A helical minibinder against a Methanothrix acetyltransferase

The target was an N-acetyltransferase of the GNAT family from the archaeon Methanothrix. The site lay where a helix meets neighbouring strands and loops, on a patch of hydrophobic side chains bordered by charged ones.

The target sequence was: MRIRRGRPGDLPTVLALERACFPPEVAFPAETVALILAEATALVAEGGSIVGFVAGFARGGWGKVLTLEVLPEGRGRGVGRRLMVALEEELASQGAKAALLEVSAENERAVALYAGLGYGKAGLLRGYYGPGRDALLMTRRLKPPDGGSGSFSPPEGRRSGRAGPSSKPKNISTNRAI

The starting design, a minibinder of 67 residues, was: MKNFWLFMGRLLRVFLKRNGSPEAKKILKELEKYLEAEDAEKISKLFDKMSQEHPKLYNQFAKQHFF

The two are predicted to dock like this:
């Protein structure tokens, strides 16, 4: 199994993975997956066939994890961890000093994965996925790329005071002053 | 960064086309103009305007796709 950059030609396979991992009302449509492959940081895990997919982007010193998807046959083999590590390295190379994500508070496997990678709980978003369906907002400081040493305060851990970060960009389209 | 807002605008276009509501169609007409012009600043301002004037539609986009 190896991790590589996704390509436009991966669209049919990644779309099938998307549809296998999410119900139709949540799954990204084909055009969205194509845009992510072409314009975001998108990586695949390949062990004969593609068994995992991760995507994110960097802006204003932040990396945002858009999605992490692992087929059942790839679970329990560290595929999700390896995908996340690779994505984080790419986002850091693009200038991200910290990464953030939302995850269902009930998704114990994903929460444990992110905690094991060094993500900390930064907030609780009540009702994020619907009534009674909360999200945890989780963040992590990213290691600087080689040659990027220097003083850096993570956007969350250094600037939030004792209660943790008070807010995340609710909508990434509106956080122009980050 | 210009490429970021062009990316966000293209994602919003997909969402608005699939939504199809009168509000979505109105916003889409404006968005298509800015995408054709590659006007990242106006795309950014359109997201701000949408968040203020159409919060339900805006939240559907943001929650479903990114946040």
């Amino acid at each position: 199994m190896r991790i590589r950059r996704g390509r436009p030609g991966d669209l049919p396979t990644v779309l099938a993975l998307e549809r296998a991992c999410f119900p139709p009302e949540v799954a990204f449509p084909a055009e969205t997956v194509a845009l992510i492959l072409a314009e975001a940081t998108a990586l695949v895990a390949e062990g004969g066939s593609i068994v995992g997919f991760v995507a994110g982007f960097a802006r204003g010193g932040w990396g945002k994890v858009l999605t992490l998807e692992v087929l059942p046959e790839g679970r329990g083999r560290g595929v999700g961890r390896r995908l996340m590590v690779a994505l984080e390295e790419e986002l850091a190379s693009q200038g991200a000093k910290a990464a953030l994500l939302e995850v269902s508070a009930e998704n114990e496997r994903a929460v444990a994965l992110y905690a094991g990678l060094g993500y900390g709980k930064a907030g609780l978003l009540r009702g994020y996925y619907g009534p009674g369906r909360d999200a945890l907002l989780m963040t992590r400081r990213l290691k600087p790329p080689d040659g990027g040493s220097g003083s850096f305060s993570p956007p969350e851990g250094r600037r939030s005071g004792r209660a943790g970060p008070s807010s995340k960009p609710k909508n990434i389209s509106t956080n122009r002053a980050i | 960064m210009k490429n970021f807002w062009l990316f966000m605008g293209r994602l919003l276009r997909v969402f608005l086309k699939r939504n199809g509501s009168p509000e979505a169609k109105k916003i889409l007409k404006e968005l298509e103009k800015y995408l054709e012009a590659e006007d990242a600043e106006k795309i950014s301002k359109l997201f701000d305007k949408m968040s203020q004037e159409h919060p339900k539609l805006y939240n559907q986009f943001a929650k479903q796709h990114f946040f």

Binding was never measured, and every structure and outcome described here was computed.

In the starting model, the binder's first helix lay along the site. Its Phe4 rested against target Phe57 and Arg59, Phe7 and Arg10 both met target Leu35 and Glu39, and Leu11 also touched Leu35. Arg10 formed a salt bridge with Glu39. Further along, binder Val14 met target Glu31, and binder Arg18 met target Pro29. In the binder's C-terminal loop, His65, Phe66 and Phe67 reached target Phe28, Leu66 and Lys64 respectively, and both binder phenylalanines also touched target Ile172. Each design that followed made one swap in the best design so far.

The F47L variant brought no predicted gain or loss and was not kept. The binder's pose shifted, but neither phenylalanine nor leucine at this position in its third helix made lasting contact with the target, which probably explains the indifference.

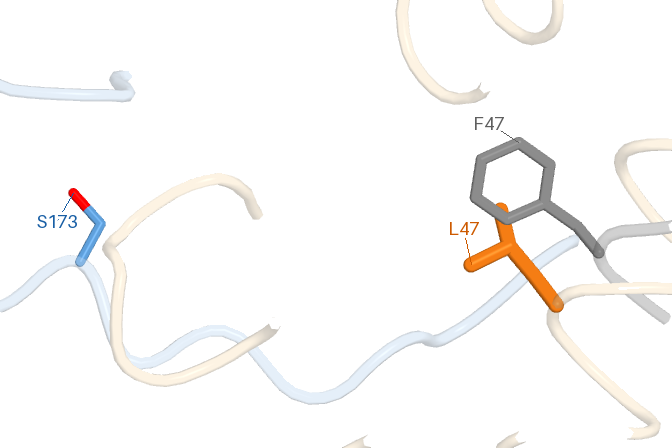
The F47L swap is shown with target Ser173, with the old side chain in gray, the new one in orange and the target in blue. Dashes in these pictures mark polar contacts in a single prediction; the text goes by what most predictions agree on, which may be fewer bonds.

Relative to the best design so far, K63F was predicted to bind about the same, and it was set aside. Lys63, in the binder's fourth helix, had only grazed target Tyr128, and the phenylalanine merely brushed target Val26, Tyr129 and Arg133. Binder Phe7 gained contact with target Leu66 as the pose adjusted, without a net benefit.

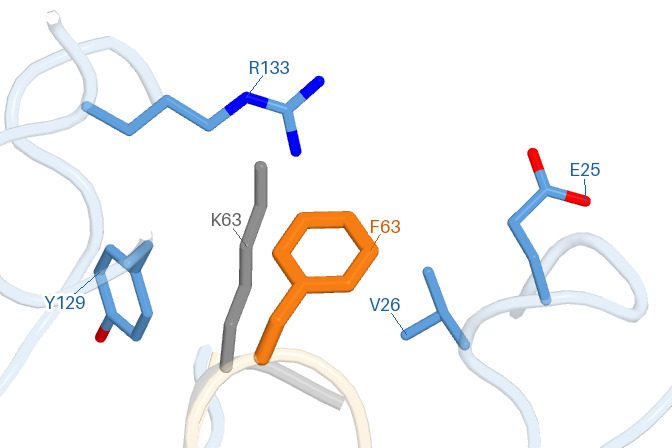
K63F is shown with target Glu25, Val26, Tyr129 and Arg133, with the old binder overlaid on the new pose.

With K63E, the binder was expected to bind less readily, and the lysine stayed. The light touch on target Tyr128 gave way to equally light ones on target Ser167 and Lys168. Since uncharged phenylalanine had been tolerated, adding a negative charge may have mattered more than removing a positive one, though these sparse contacts did not establish a cause.

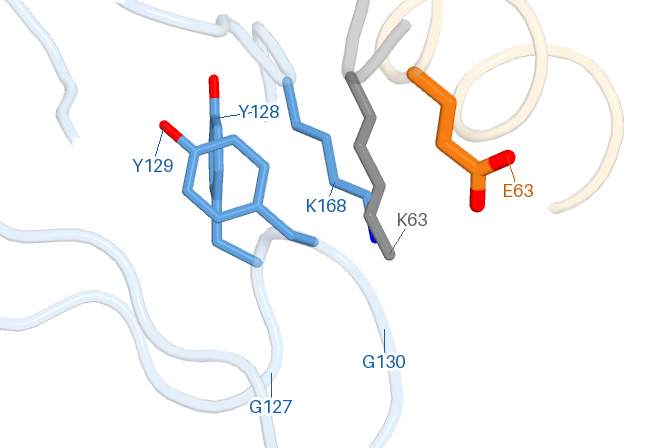
K63E is shown with target Gly127, Tyr128, Tyr129, Gly130 and Lys168.

The A62W variant was dropped for weaker predicted binding. Ala62, in the binder's fourth helix, had no regular partner on the target. The tryptophan reached target Ile172, but the pose moved and binder Phe67 lost its contact with that same residue. The bulky ring seemed to have displaced an existing interaction in making its own.

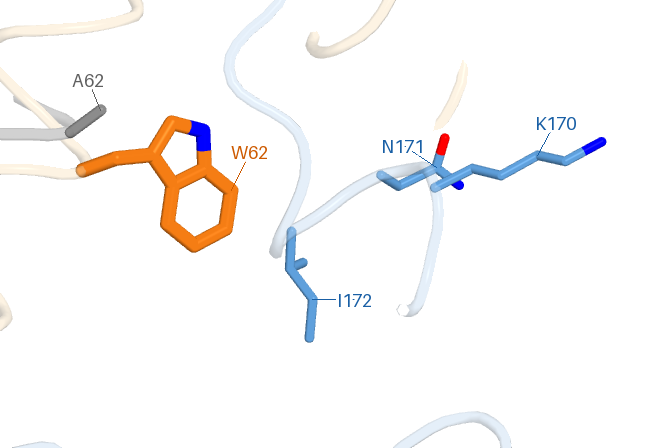
A62W is shown with target Lys170, Asn171 and Ile172.

Compared with the best design so far, F7W was predicted to bind far worse and was rejected. Binder Phe7 had lain against Leu35 and Glu39 on the target helix. The variant could not be placed reliably, so its contacts were unknown. Tryptophan is also aromatic, and a plausible inference is that its larger ring system did not fit the space.

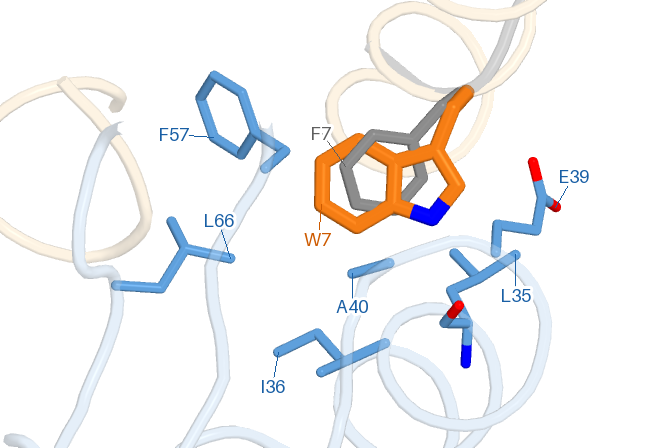
F7W is overlaid on the earlier design's pose, among target Leu35, Ile36, Glu39, Ala40, Phe57 and Leu66.

Carrying L11Y, the binder was expected to bind much less readily, and the swap was discarded. Leu11, one helical turn beyond binder Phe7, had made a hydrophobic contact with target Leu35. With tyrosine, no dependable arrangement of the complex emerged. Its longer, rigid side chain may have crowded the target helix, or its hydroxyl may have lacked a hydrogen-bonding partner.

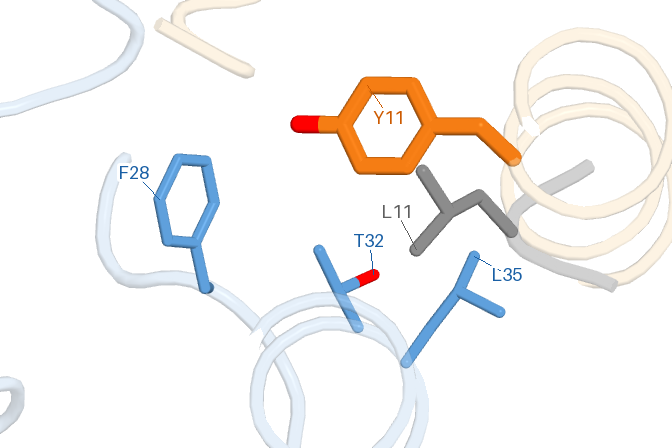
L11Y is shown with target Phe28, Thr32 and Leu35.

The K2F variant was kept, with far better predicted binding. Lys2, in the loop before the binder's first helix, had made no consistent contact, whereas the phenylalanine settled against target Glu39 and Phe57. An aromatic ring here probably extended the hydrophobic surface already offered by binder Phe4 and Phe7. The pose shifted and binder Phe67 let go of target Ile172, so that contact was evidently dispensable in this setting.

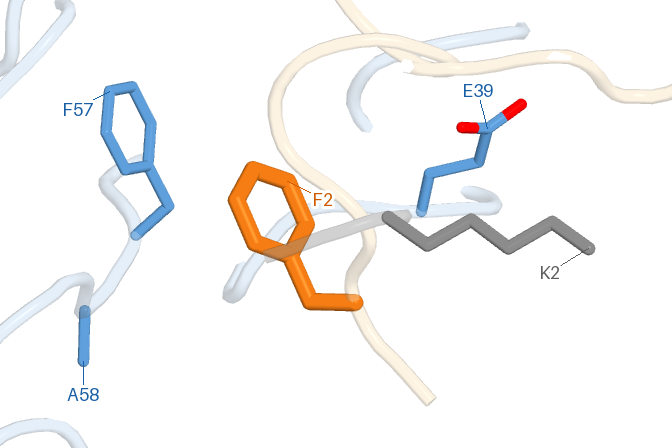
K2F is shown with target Glu39, Phe57 and Ala58, with the old binder overlaid on the new pose.

Relative to the K2F design, H65F was predicted to bind better, making K2F+H65F the best design so far. By this stage binder His65 only skimmed target Phe28 and Thr32, and the phenylalanine sat firmly against both after a shift in pose. Its nonpolar ring was probably a better match than the polar imidazole for an aromatic neighbour and a threonine methyl group.

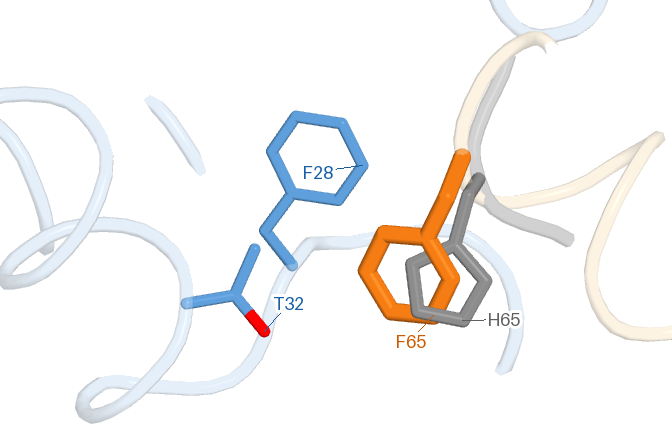
H65F is shown with target Phe28 and Thr32.

With F66N, the binder was expected to bind as before, and the swap was not adopted. Binder Phe66 had leaned on target Lys64, Leu66 and Asn171. The asparagine instead made a backbone hydrogen bond to Lys64, while binder Phe67 gained contact with target Phe57. These new interactions may have offset the loss of the ring.

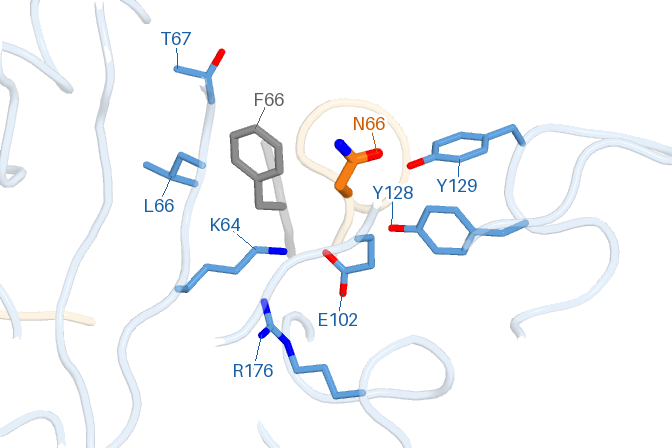
F66N is shown with target residues including Lys64, Leu66, Thr67 and Glu102.

The R18E variant neither gained nor lost in predicted binding and was left behind. Both arginine and glutamate at this position in the binder's first helix lay against target Pro29, and the adjusted pose brought binder Met8 onto target Phe57. Proline offers no charge to pair with, so the contact probably relied on the methylene groups that both side chains possess.

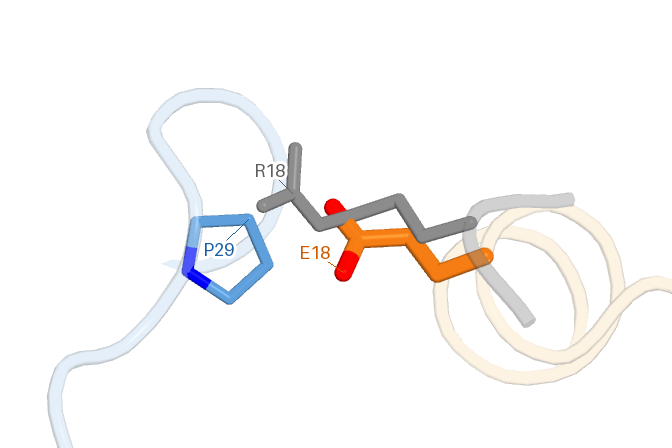
R18E is shown with target Pro29.

Against the best design so far, F7K was predicted to bind far worse and was dropped. Binder Phe7 was by now nestled among target Leu35, Ile36, Glu39, Phe57 and Leu66, and the lysine variant yielded no trustworthy pose. Although Glu39 offered an opposite charge, the surroundings were mostly hydrophobic. Losing the ring and burying an ammonium group there would both be expected to carry a cost.

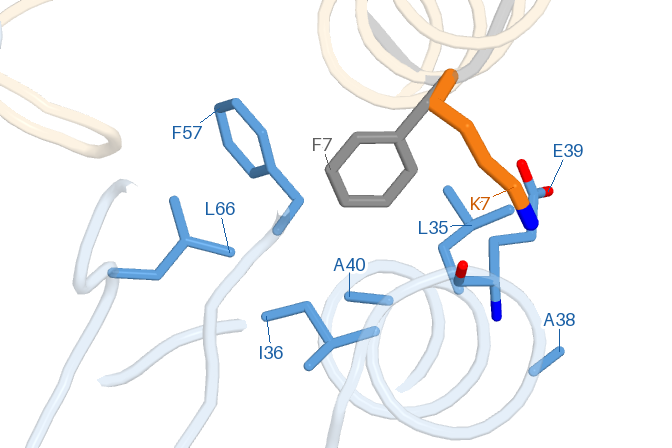
F7K is overlaid on the earlier design's pose, among target residues including Leu35, Ile36, Glu39, Phe57 and Leu66.

Bearing R10E, the binder was expected to bind much less readily, so the arginine remained. The glutamate still touched target Leu35, but both the packing and the salt bridge with target Glu39 disappeared as the pose moved. Repulsion between the carboxylates was a likely contributor. The same charge reversal had been harmless at binder position 18, where the partner was uncharged.

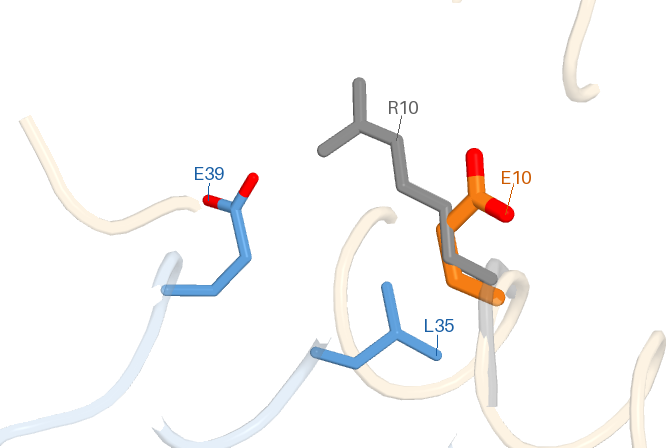
R10E is shown with target Leu35 and Glu39.

The F67I variant showed no real change in predicted binding and was not carried forward. In the best design so far, the binder's terminal Phe67 made only glancing contact with target Pro169, Lys170 and Asn171. The isoleucine settled on target Pro165 instead. In that arrangement the ring apparently had little to lose, and the new contact brought no advantage.

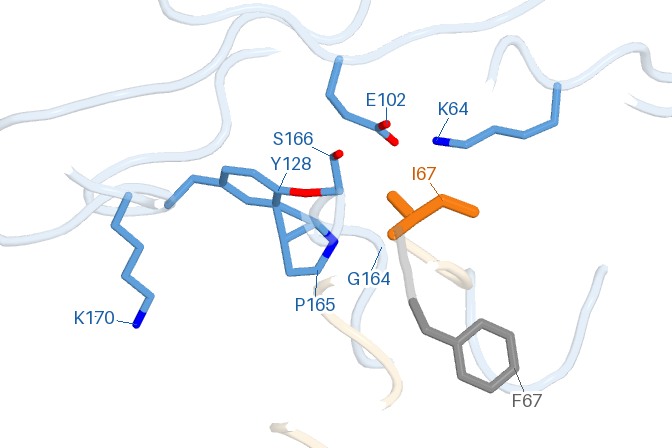
F67I is shown with target residues including Gly164, Pro165, Ser166 and Lys170.

Relative to the best design so far, F66H was predicted to bind about equally and was passed over. The binder residue left target Lys64, Leu66 and Asn171 for target Ser173 and Arg176, forming a hydrogen bond between its own backbone and that of Ser173. As with asparagine, one set of contacts appeared to substitute for another, suggesting that phenylalanine was not essential here.

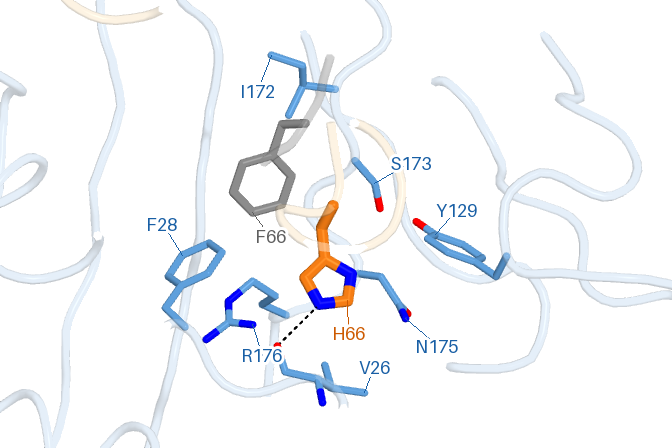
F66H is shown with target residues including Ile172, Ser173, Asn175 and Arg176.

With F66M, the binder was expected to bind more readily, and the swap joined K2F+H65F. The methionine itself only brushed target Lys64, giving up the ring's closer contacts with target Lys64, Leu66 and Asn171. The gains appeared elsewhere as the pose shifted: binder Met8 met target Phe57, and binder Lys63 came to rest on target Tyr128 and made a backbone hydrogen bond to it. The benefit was therefore probably indirect, with a flexible side chain letting the binder seat differently. Removing phenylalanine could not be the whole explanation, since asparagine and histidine had brought no improvement.

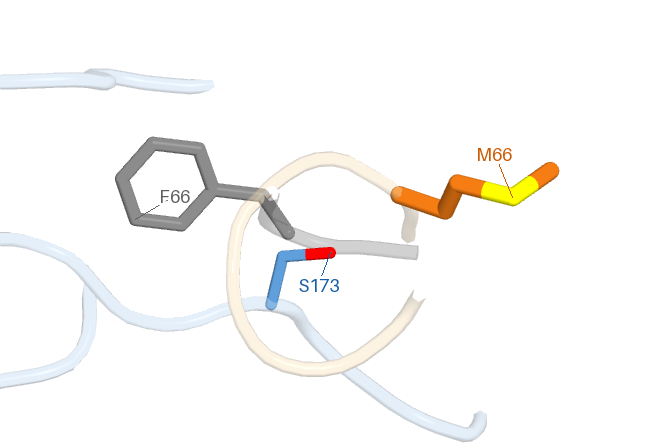
F66M is shown with target Ser173, with the old binder overlaid on the new pose.

The F7L variant was predicted to bind worse and was discarded. Binder Phe7 now spanned target Leu35, Ile36, Glu39, Ala40, Phe57 and Leu66, of which leucine retained only Glu39 and Ala40. Binder Phe65 picked up contact with target Leu66, but this did not compensate. Leucine was suitably hydrophobic, yet seemed too small to fill the space occupied by the ring.

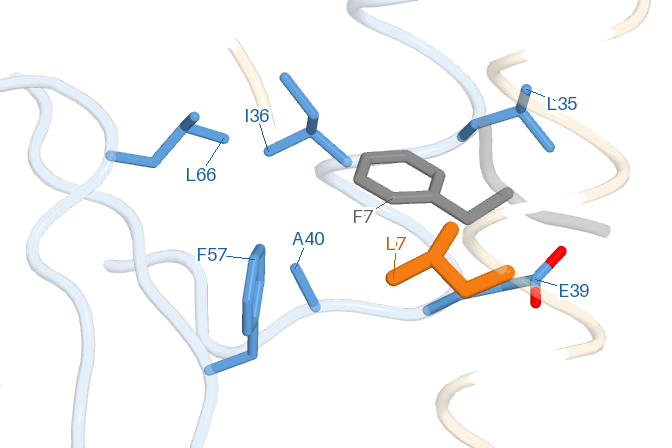
F7L is shown with target Leu35, Ile36, Glu39, Ala40, Phe57 and Leu66.

Compared with the best design so far, F65K was predicted to bind far worse and was rejected. The contacts of binder Phe65 with target Phe28 and Thr32 vanished, and the binder took up a different pose with the lysine against target Tyr129. Together with the earlier gain over histidine, this suggested that a nonpolar ring here helped hold the binder in place.

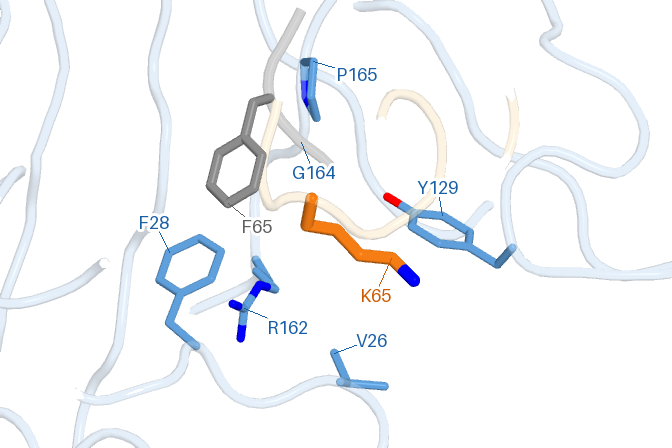
F65K is shown with target residues including Val26, Phe28 and Tyr129, with the old binder overlaid on the new pose.

The best design overall was K2F+H65F+F66M, which had a confidently modelled interface and was predicted to bind far better than the starting design. Its sequence was: MFNFWLFMGRLLRVFLKRNGSPEAKKILKELEKYLEAEDAEKISKLFDKMSQEHPKLYNQFAKQFMF

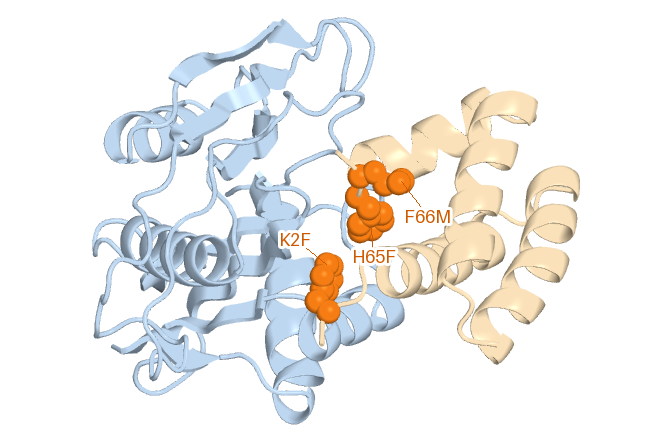
The whole final complex is shown with the target in pale blue, the binder in pale orange and the side chains that differ from the start as orange spheres.

For this target, the predictions favored a hydrophobic helical face laid across target Leu35 and Phe57. At its centre, binder position 7 did best with phenylalanine: leucine was worse, and tryptophan and lysine were far worse. Beside it, they favored leucine over tyrosine at position 11, and an arginine at position 10 to pair with target Glu39. They also favored a phenylalanine in each of the binder's terminal loops, at position 2 against target Phe57 and at position 65 against target Phe28 and Thr32. Methionine was preferred at position 66, apparently for the contacts it allowed elsewhere.

Binder positions 18, 47 and 67 tolerated the swaps tried. In the final model, however, binder Phe67 lay among target Phe57, Arg59, Trp62, Gly63, Lys64 and Leu100, so its earlier tolerance may not carry over. Binder Phe4, Met8 and Val14 also contacted the target but were never varied. The predictions disfavored tryptophan at binder position 62 and glutamate at 63, and weighed most heavily against extra bulk at 7 or 11, lysine in place of the rings at 7 or 65, and a negative charge at 10 facing target Glu39.